Nanobody edits against ribosomal RNA small subunit methyltransferase I

The target is ribosomal RNA small subunit methyltransferase I from Ignavibacteriota, or possibly one domain of it. The site lies toward its C-terminus, where a strand leads into a short helix and then a loop. All structures and changes in binding described here are computed predictions, and none has been checked by measurement.

Target sequence: MLYIAATPIGNLEDITLRTIRILKEADLILCEDTRVTGILLRHLEIPHKEFIVINAFNEAKNLDKIIERISGVQSAVLVSDAGTPGISDPGVRLVNAARKAGIEIAAIPGPSSVTAALSIAGIPTDSYLYEGFLPLKKGRQKKLTQLSEIESTIVLFESSHRIEKLLNELSQFMPDRLILVMRELTKKFEETWEGFPGELIAAFPSKISKGEFVVLIAKTGFRRSDELKVNLPE

Starting nanobody sequence: DVQLQESGGGLVQAGGSLRLSCAASGSLYSMKAVGWWRQAPGKEREFVARIVDEDDTELADSVKGRFTISIDSAENTLALQMNRLKPEDTAVYYCFAFRRRAYWGQGTQVTVSS

Folding the sequences together gives this model.
Amino acid sequence: MLYIAATPIGNLEDITLRTIRILKEADLILCEDTRVTGILLRHLEIPHKEFIVINAFNEAKNLDKIIERISGVQSAVLVSDAGTPGISDPGVRLVNAARKAGIEIAAIPGPSSVTAALSIAGIPTDSYLYEGFLPLKKGRQKKLTQLSEIESTIVLFESSHRIEKLLNELSQFMPDRLILVMRELTKKFEETWEGFPGELIAAFPSKISKGEFVVLIAKTGFRRSDELKVNLPE
Amino acid sequence: DVQLQESGGGLVQAGGSLRLSCAASGSLYSMKAVGWWRQAPGKEREFVARIVDEDDTELADSVKGRFTISIDSAENTLALQMNRLKPEDTAVYYCFAFRRRAYWGQGTQVTVSS
Repeated sequence: MLYIAATPIGNLEDITLRTIRILKEADLILCEDTRVTGILLRHLEIPHKEFIVINAFNEAKNLDKIIERISGVQSAVLVSDAGTPGISDPGVRLVNAARKAGIEIAAIPGPSSVTAALSIAGIPTDSYLYEGFLPLKKGRQKKLTQLSEIESTIVLFESSHRIEKLLNELSQFMPDRLILVMRELTKKFEETWEGFPGELIAAFPSKISKGEFVVLIAKTGFRRSDELKVNLPE
Repeated sequence: DVQLQESGGGLVQAGGSLRLSCAASGSLYSMKAVGWWRQAPGKEREFVARIVDEDDTELADSVKGRFTISIDSAENTLALQMNRLKPEDTAVYYCFAFRRRAYWGQGTQVTVSS
């Protein structure tokens, strides 16, 4: 049995009771970073577990061996460093291979930064495009051009080191889109800023701000003071 | 909701000085950012000066050494002291404040004659 278990995105109180039980019962834990997962297990008072590290290299090279290890135990649990595994993290190839091998797979629902951000944004969410992190260099400009043509809400992730660069790029490619920048979701100093890219740049501190960001690009034409505008052809 | 009202605009000769003031309906110290932007005829609105987190002050390169931004806590007003004015400084000047979202004033005209 392979469980796909969600973990907190910034607040340890967000872990589900079922995830705690499944982690306690696990014979094998697959994770991105054993230090991050180890800290979580220590907080939960769960004794040392056997770990397998899952990353892009390991999934490409050792997949068959990892599947054999999962098949050899009663319960294995895949976790990411934060949130739901297999969305923007390593693990998609592992789950695909586990399905091909006939391994029983179950999701343990829980925290997700995407759903947390969308649930508090108050923008159109009936359709959205999840992009996660943009390319760092090659293909970045092409991707930004493509995104400027997408009418629906867009979900991006960004780091504190690159958020100012992203805001400047958004001001160039989509100056009239309403943007929400959500800093430190679920954490003590959680903040949400909204505005057009130029307004957000004007308010952004010149000092490096710590934390991780979810960036929402609202549906084309949406304004906070409007009733929801649905620009659909009849 | 924060309301902003600019004052102190007018006509001045090149080399002269003006002091713009912005009255706010809420405490300026509670804002994440406060500042001044301007828009010259036929141009996009451009950054002039800002204060972020009460002490992180920045001025546009074109006005450094000539303009000073400050908050008068007693009056709860944002000020822009403009010295050695040039015809290129002619624009509508807007007060700006930000807390989770942006608030703008209606603008005040500054005209610098040669």

Numbering runs sequentially along each chain and follows no antibody scheme. The target's strand spans Glu191 to Gly195, its helix Gly198 to Ala203, and its loop Phe204 to Ser206. Each variant of the 114-residue binder is compared with the parent sequence, meaning the best design so far.

Val52Leu lengthens a CDR2 side chain that rests on target Pro205. The variant is level with the parent sequence by the score and is not kept. The leucine lies against target Ala203 instead, and binder Arg50 loses its hydrogen bond to the target's Phe204 backbone, so gains and losses may cancel.

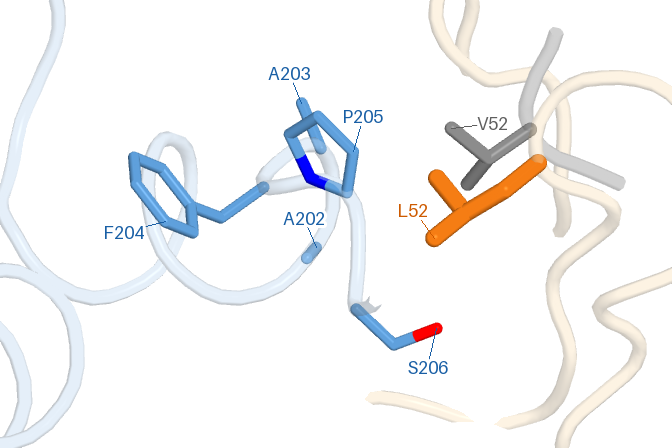
Val52Leu near target Ala203, Pro205 and Ser206, with the old side chain gray, the new one orange and target residues blue. In every panel, a dashed line is a polar contact in that particular model; the text goes by what most predictions agree on, which may be fewer bonds.

Asp53Ala + Arg100Pro alters a CDR2 residue that grazes target Pro205 and a CDR3 residue whose backbone hydrogen-bonds to that of target Glu194. By the score, the result is far inferior. No reliable binding position emerges. Proline has no amide hydrogen and restricts the backbone, which could upset the pairing with the strand, though the two edits cannot be separated.

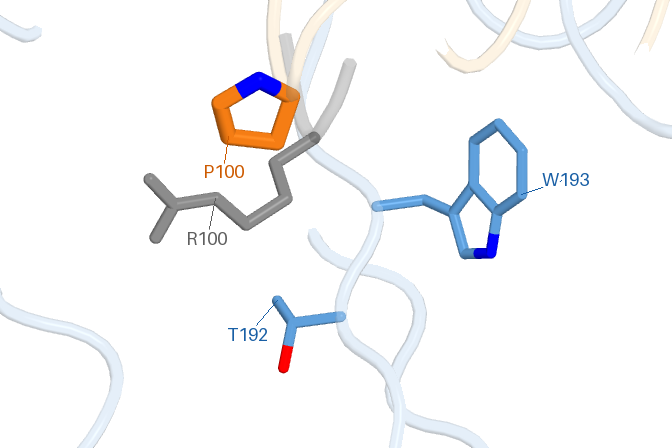
Arg100Pro beside target Thr192 and Trp193.

Arg50Tyr + Arg100Asp replaces the CDR2 arginine that hydrogen-bonds to the backbone of target Ile201, Ala202 and Phe204, along with the CDR3 arginine paired with target Glu194. This variant is far inferior by the score, and its placement is uncertain. Tyrosine probably cannot match arginine's reach to the carbonyls at the helix end, and aspartate brings negative charge to an acidic strand. Either could be responsible.

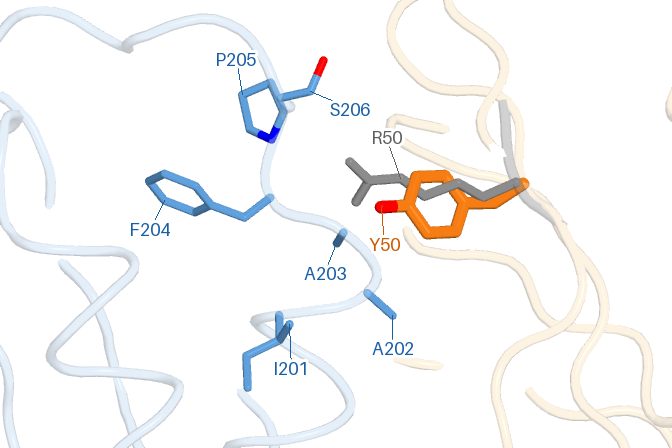
Arg50Tyr, laid onto the parent's pose, with target Ile201 to Ser206.

Lys32Val shortens a CDR1 residue that lies against target Trp193 and Pro205. The score rates it far inferior, and the model cannot dock it with confidence. A short, branched side chain may be unable to cover the tryptophan ring as the long lysine does.

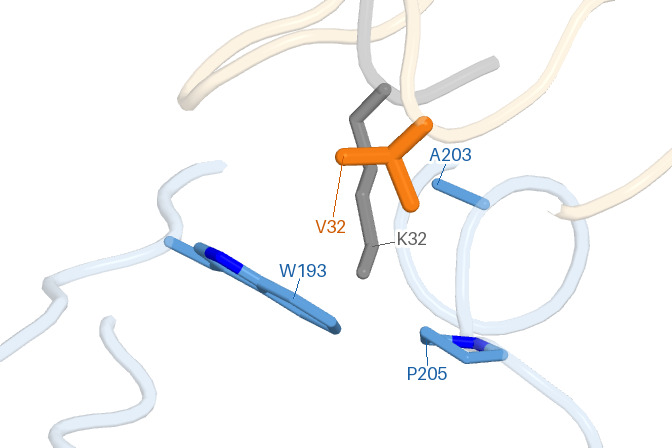
Lys32Val near target Trp193, Ala203 and Pro205.

Asp53Glu + Phe96Leu changes the CDR2 residue at the edge of target Pro205 and a CDR3 ring that sits on target Ala202. The pair is inferior by the score. Binder Glu53 still only brushes the proline, while Leu96 has no lasting contact with the target. Lost packing on the helix is the likelier cause, and a new salt bridge from binder Lys32 to target Glu191 does not make up the difference.

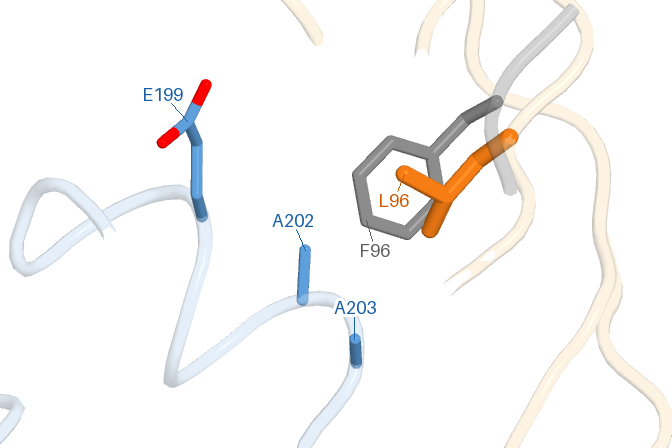
Phe96Leu facing target Glu199, Ala202 and Ala203.

Asp55Ser + Phe98Ile combines a CDR2 position that makes no regular contact with a CDR3 ring nestled among target Trp193, Leu200 and Ala203. It is far inferior by the score and yields no trustworthy complex. Isoleucine plausibly underfills this hydrophobic patch between strand and helix, although the serine may contribute.

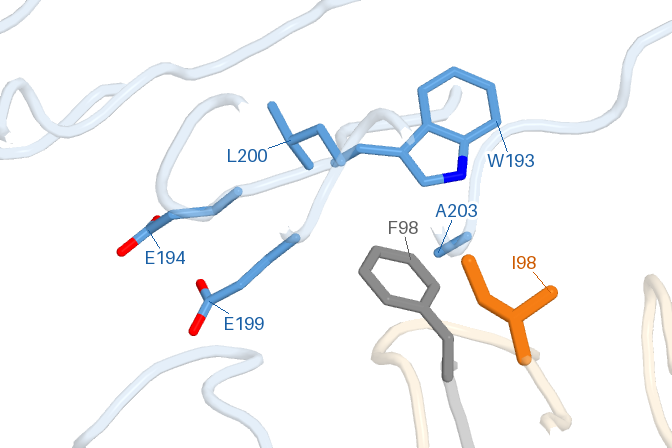
Phe98Ile among target Trp193, Leu200 and Ala203.

Ala102Pro edits a CDR3 residue that touches target Glu199. The variant is superior by the score and becomes the parent sequence. Proline keeps the contact, and binder Phe96 now reaches Glu199 too. The ring may stiffen the loop in a shape that fits the start of the helix.

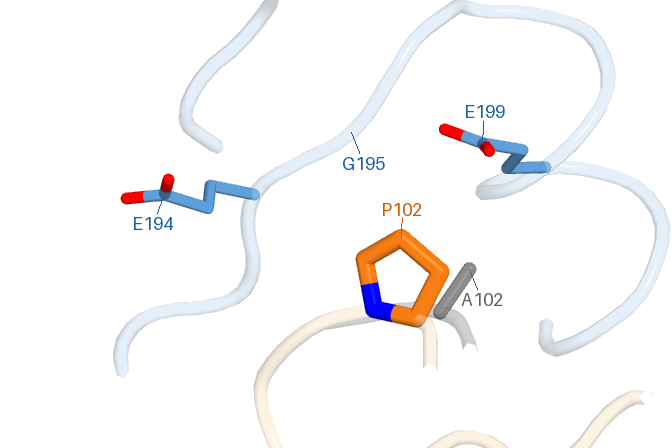
Ala102Pro beside target Glu194, Gly195 and Glu199.

Arg100Gly removes the side chain from the CDR3 residue paired with target Glu194. The score is essentially unchanged, and arginine stays. Glycine makes the same backbone hydrogen bond, which suggests that in this parent the main chain does the work.

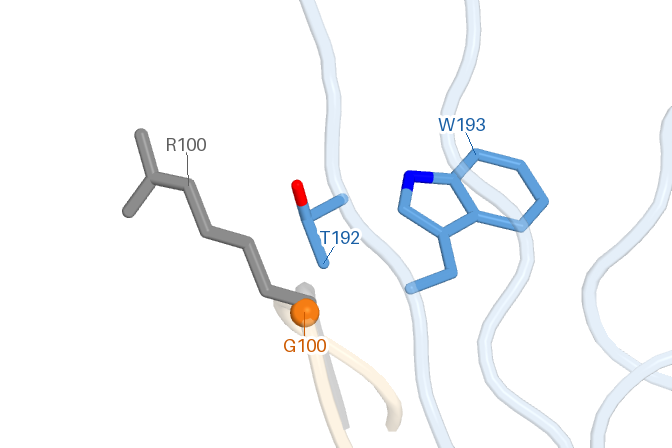
Arg100Gly next to target Thr192 and Trp193.

Val52Leu + Glu54Asp changes the CDR2 valine on target Pro205 and a nearby glutamate with no consistent contact. Together they are superior by the score, and both are carried forward. Binder Leu52 spreads across target Ala203, Pro205 and Ser206, and binder Asp54 hydrogen-bonds to Ser206. Meanwhile binder Asp56 gives up its bonds to that serine, and Arg50 loses its bond to target Phe204. Leucine alone made no difference in an earlier parent, so the gain may come from the shorter acid or from the combination.

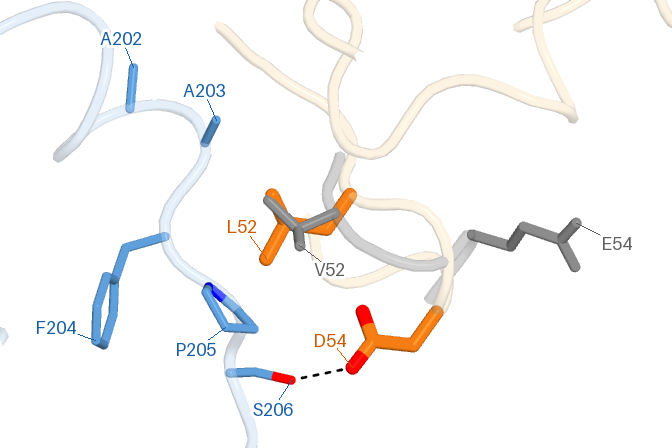
Val52Leu + Glu54Asp along target Ala202 to Ser206.

Pro102Asn swaps the CDR3 proline resting on target Glu199 for a polar amide. The outcome is far inferior by the score, with no dependable binding mode. Since both alanine and proline are accommodated, this position seems to need a compact nonpolar residue.

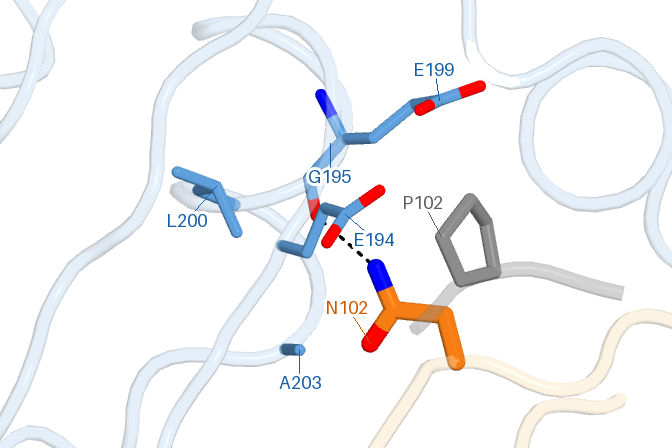
Pro102Asn near target Glu194, Gly195, Glu199 and Leu200.

Lys32Gln + Thr57Ile edits the CDR1 lysine, which now touches only target Trp193, and a CDR2 threonine with no stable contact. By the score this variant is superior, and it becomes the parent sequence. Binder Gln32 stays on Trp193 and hydrogen-bonds to target Glu191, while Ile57 remains out of contact. Binder Arg100 gains a salt bridge to Glu191, and binder Phe98 loses a contact with target Glu194. Glutamine may keep the reach that valine lacked while leaving room for the arginine, but an indirect effect of the isoleucine cannot be excluded.

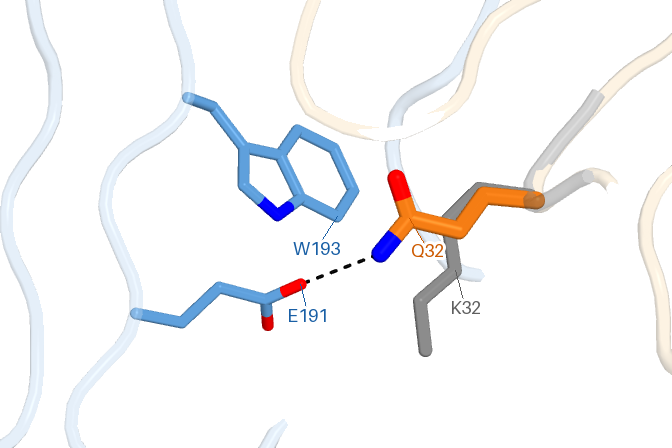
Lys32Gln with target Glu191 and Trp193.

Arg100Gly is applied to this parent, where the arginine lies against target Glu191 and forms a salt bridge with it, besides pairing with the Glu194 backbone. The variant is inferior by the score. Only the backbone bond survives. The same edit was neutral before the salt bridge existed, so the side chain's value appears to depend on its surroundings.

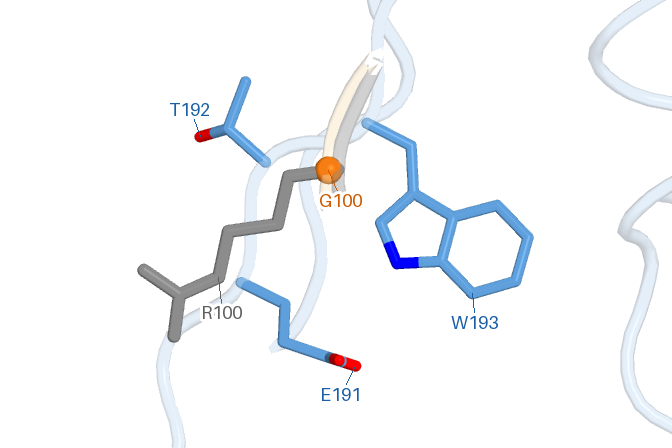
Arg100Gly facing target Glu191, Thr192 and Trp193.

Tyr29Leu + Arg100Gly changes a CDR1 tyrosine with no persistent contact and the arginine that engages target Glu191 and Glu194. The score ranks it inferior to the parent sequence. Binder Leu29 finds no partner, and Gly100 retains just the backbone bond. Losing the Glu191 contacts is probably enough to explain this.

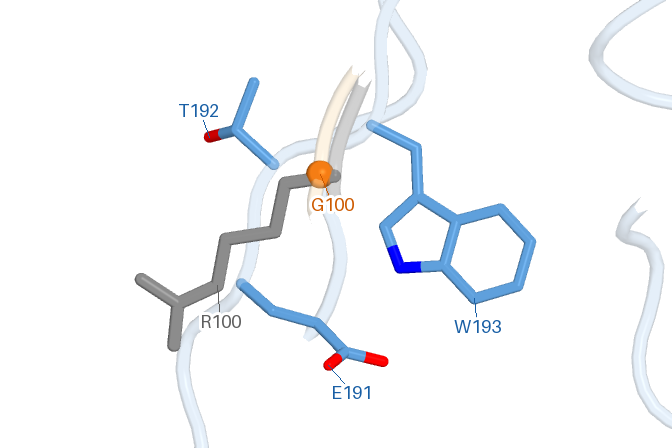
Arg100Gly, from the variant that also carries Tyr29Leu, with target Glu191 to Trp193.

Arg50Trp + Arg100Trp replaces the CDR2 arginine bonded to the backbone of target Ala202 and the CDR3 arginine at target Glu191 and Glu194. This pair is far inferior by the score, and the model settles on no convincing arrangement. Bulky neutral rings cannot form a salt bridge and may crowd either site, but their separate effects are unknown.

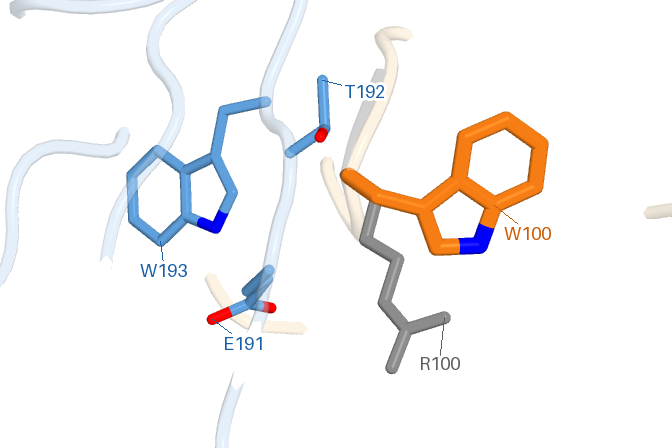
Arg100Trp, laid onto the parent's pose, with target Glu191, Thr192 and Trp193.

The best design overall carries Lys32Gln + Val52Leu + Glu54Asp + Thr57Ile + Ala102Pro. It is far superior to the start by the score, and its interface is predicted with confidence.

Final nanobody sequence: DVQLQESGGGLVQAGGSLRLSCAASGSLYSMQAVGWWRQAPGKEREFVARILDDDDIELADSVKGRFTISIDSAENTLALQMNRLKPEDTAVYYCFAFRRRPYWGQGTQVTVSS

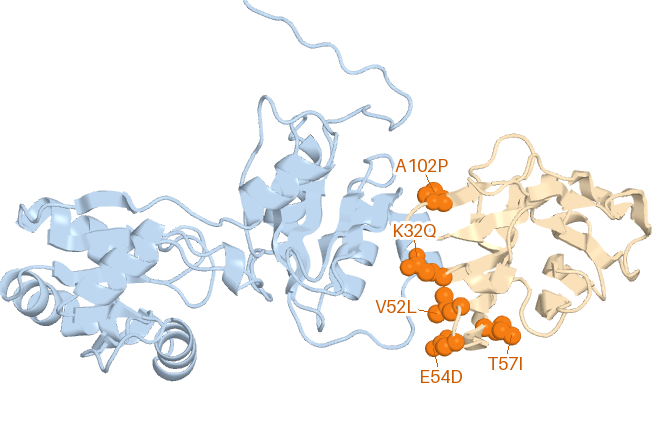
The final complex, with the target pale blue, the binder pale orange and the side chains that differ from the start as orange spheres.

The predictions favor a binder that covers the hydrophobic middle of the site and meets its edges with polar groups. Binder Phe98 fills the patch at target Trp193, Leu200 and Ala203, while Phe96 and a compact, nonpolar Pro102 lie on the helix at target Glu199. The binder's framework adds Trp37 on target Gly198, Phe47 on Ala202 and Trp104 hydrogen-bonded to Glu199. Along the strand, the preference is for a long polar side chain at binder position 32, lying on Trp193 and bonding to Glu191, and for arginine at 100, which bridges to Glu191 while its backbone pairs with Glu194. At the other edge, binder Arg50 bonds to the target's Ala202 backbone, and Leu52 with Asp54 holds the loop at Pro205 and Ser206.

The predictions argue against valine at binder position 32, asparagine at 102, and glycine at 100 once the salt bridge is in place. Smaller aliphatic residues at 96 or 98, aromatic rings at 50, and proline, aspartate or tryptophan at 100 also look unfavorable, though each of these appears only alongside another edit.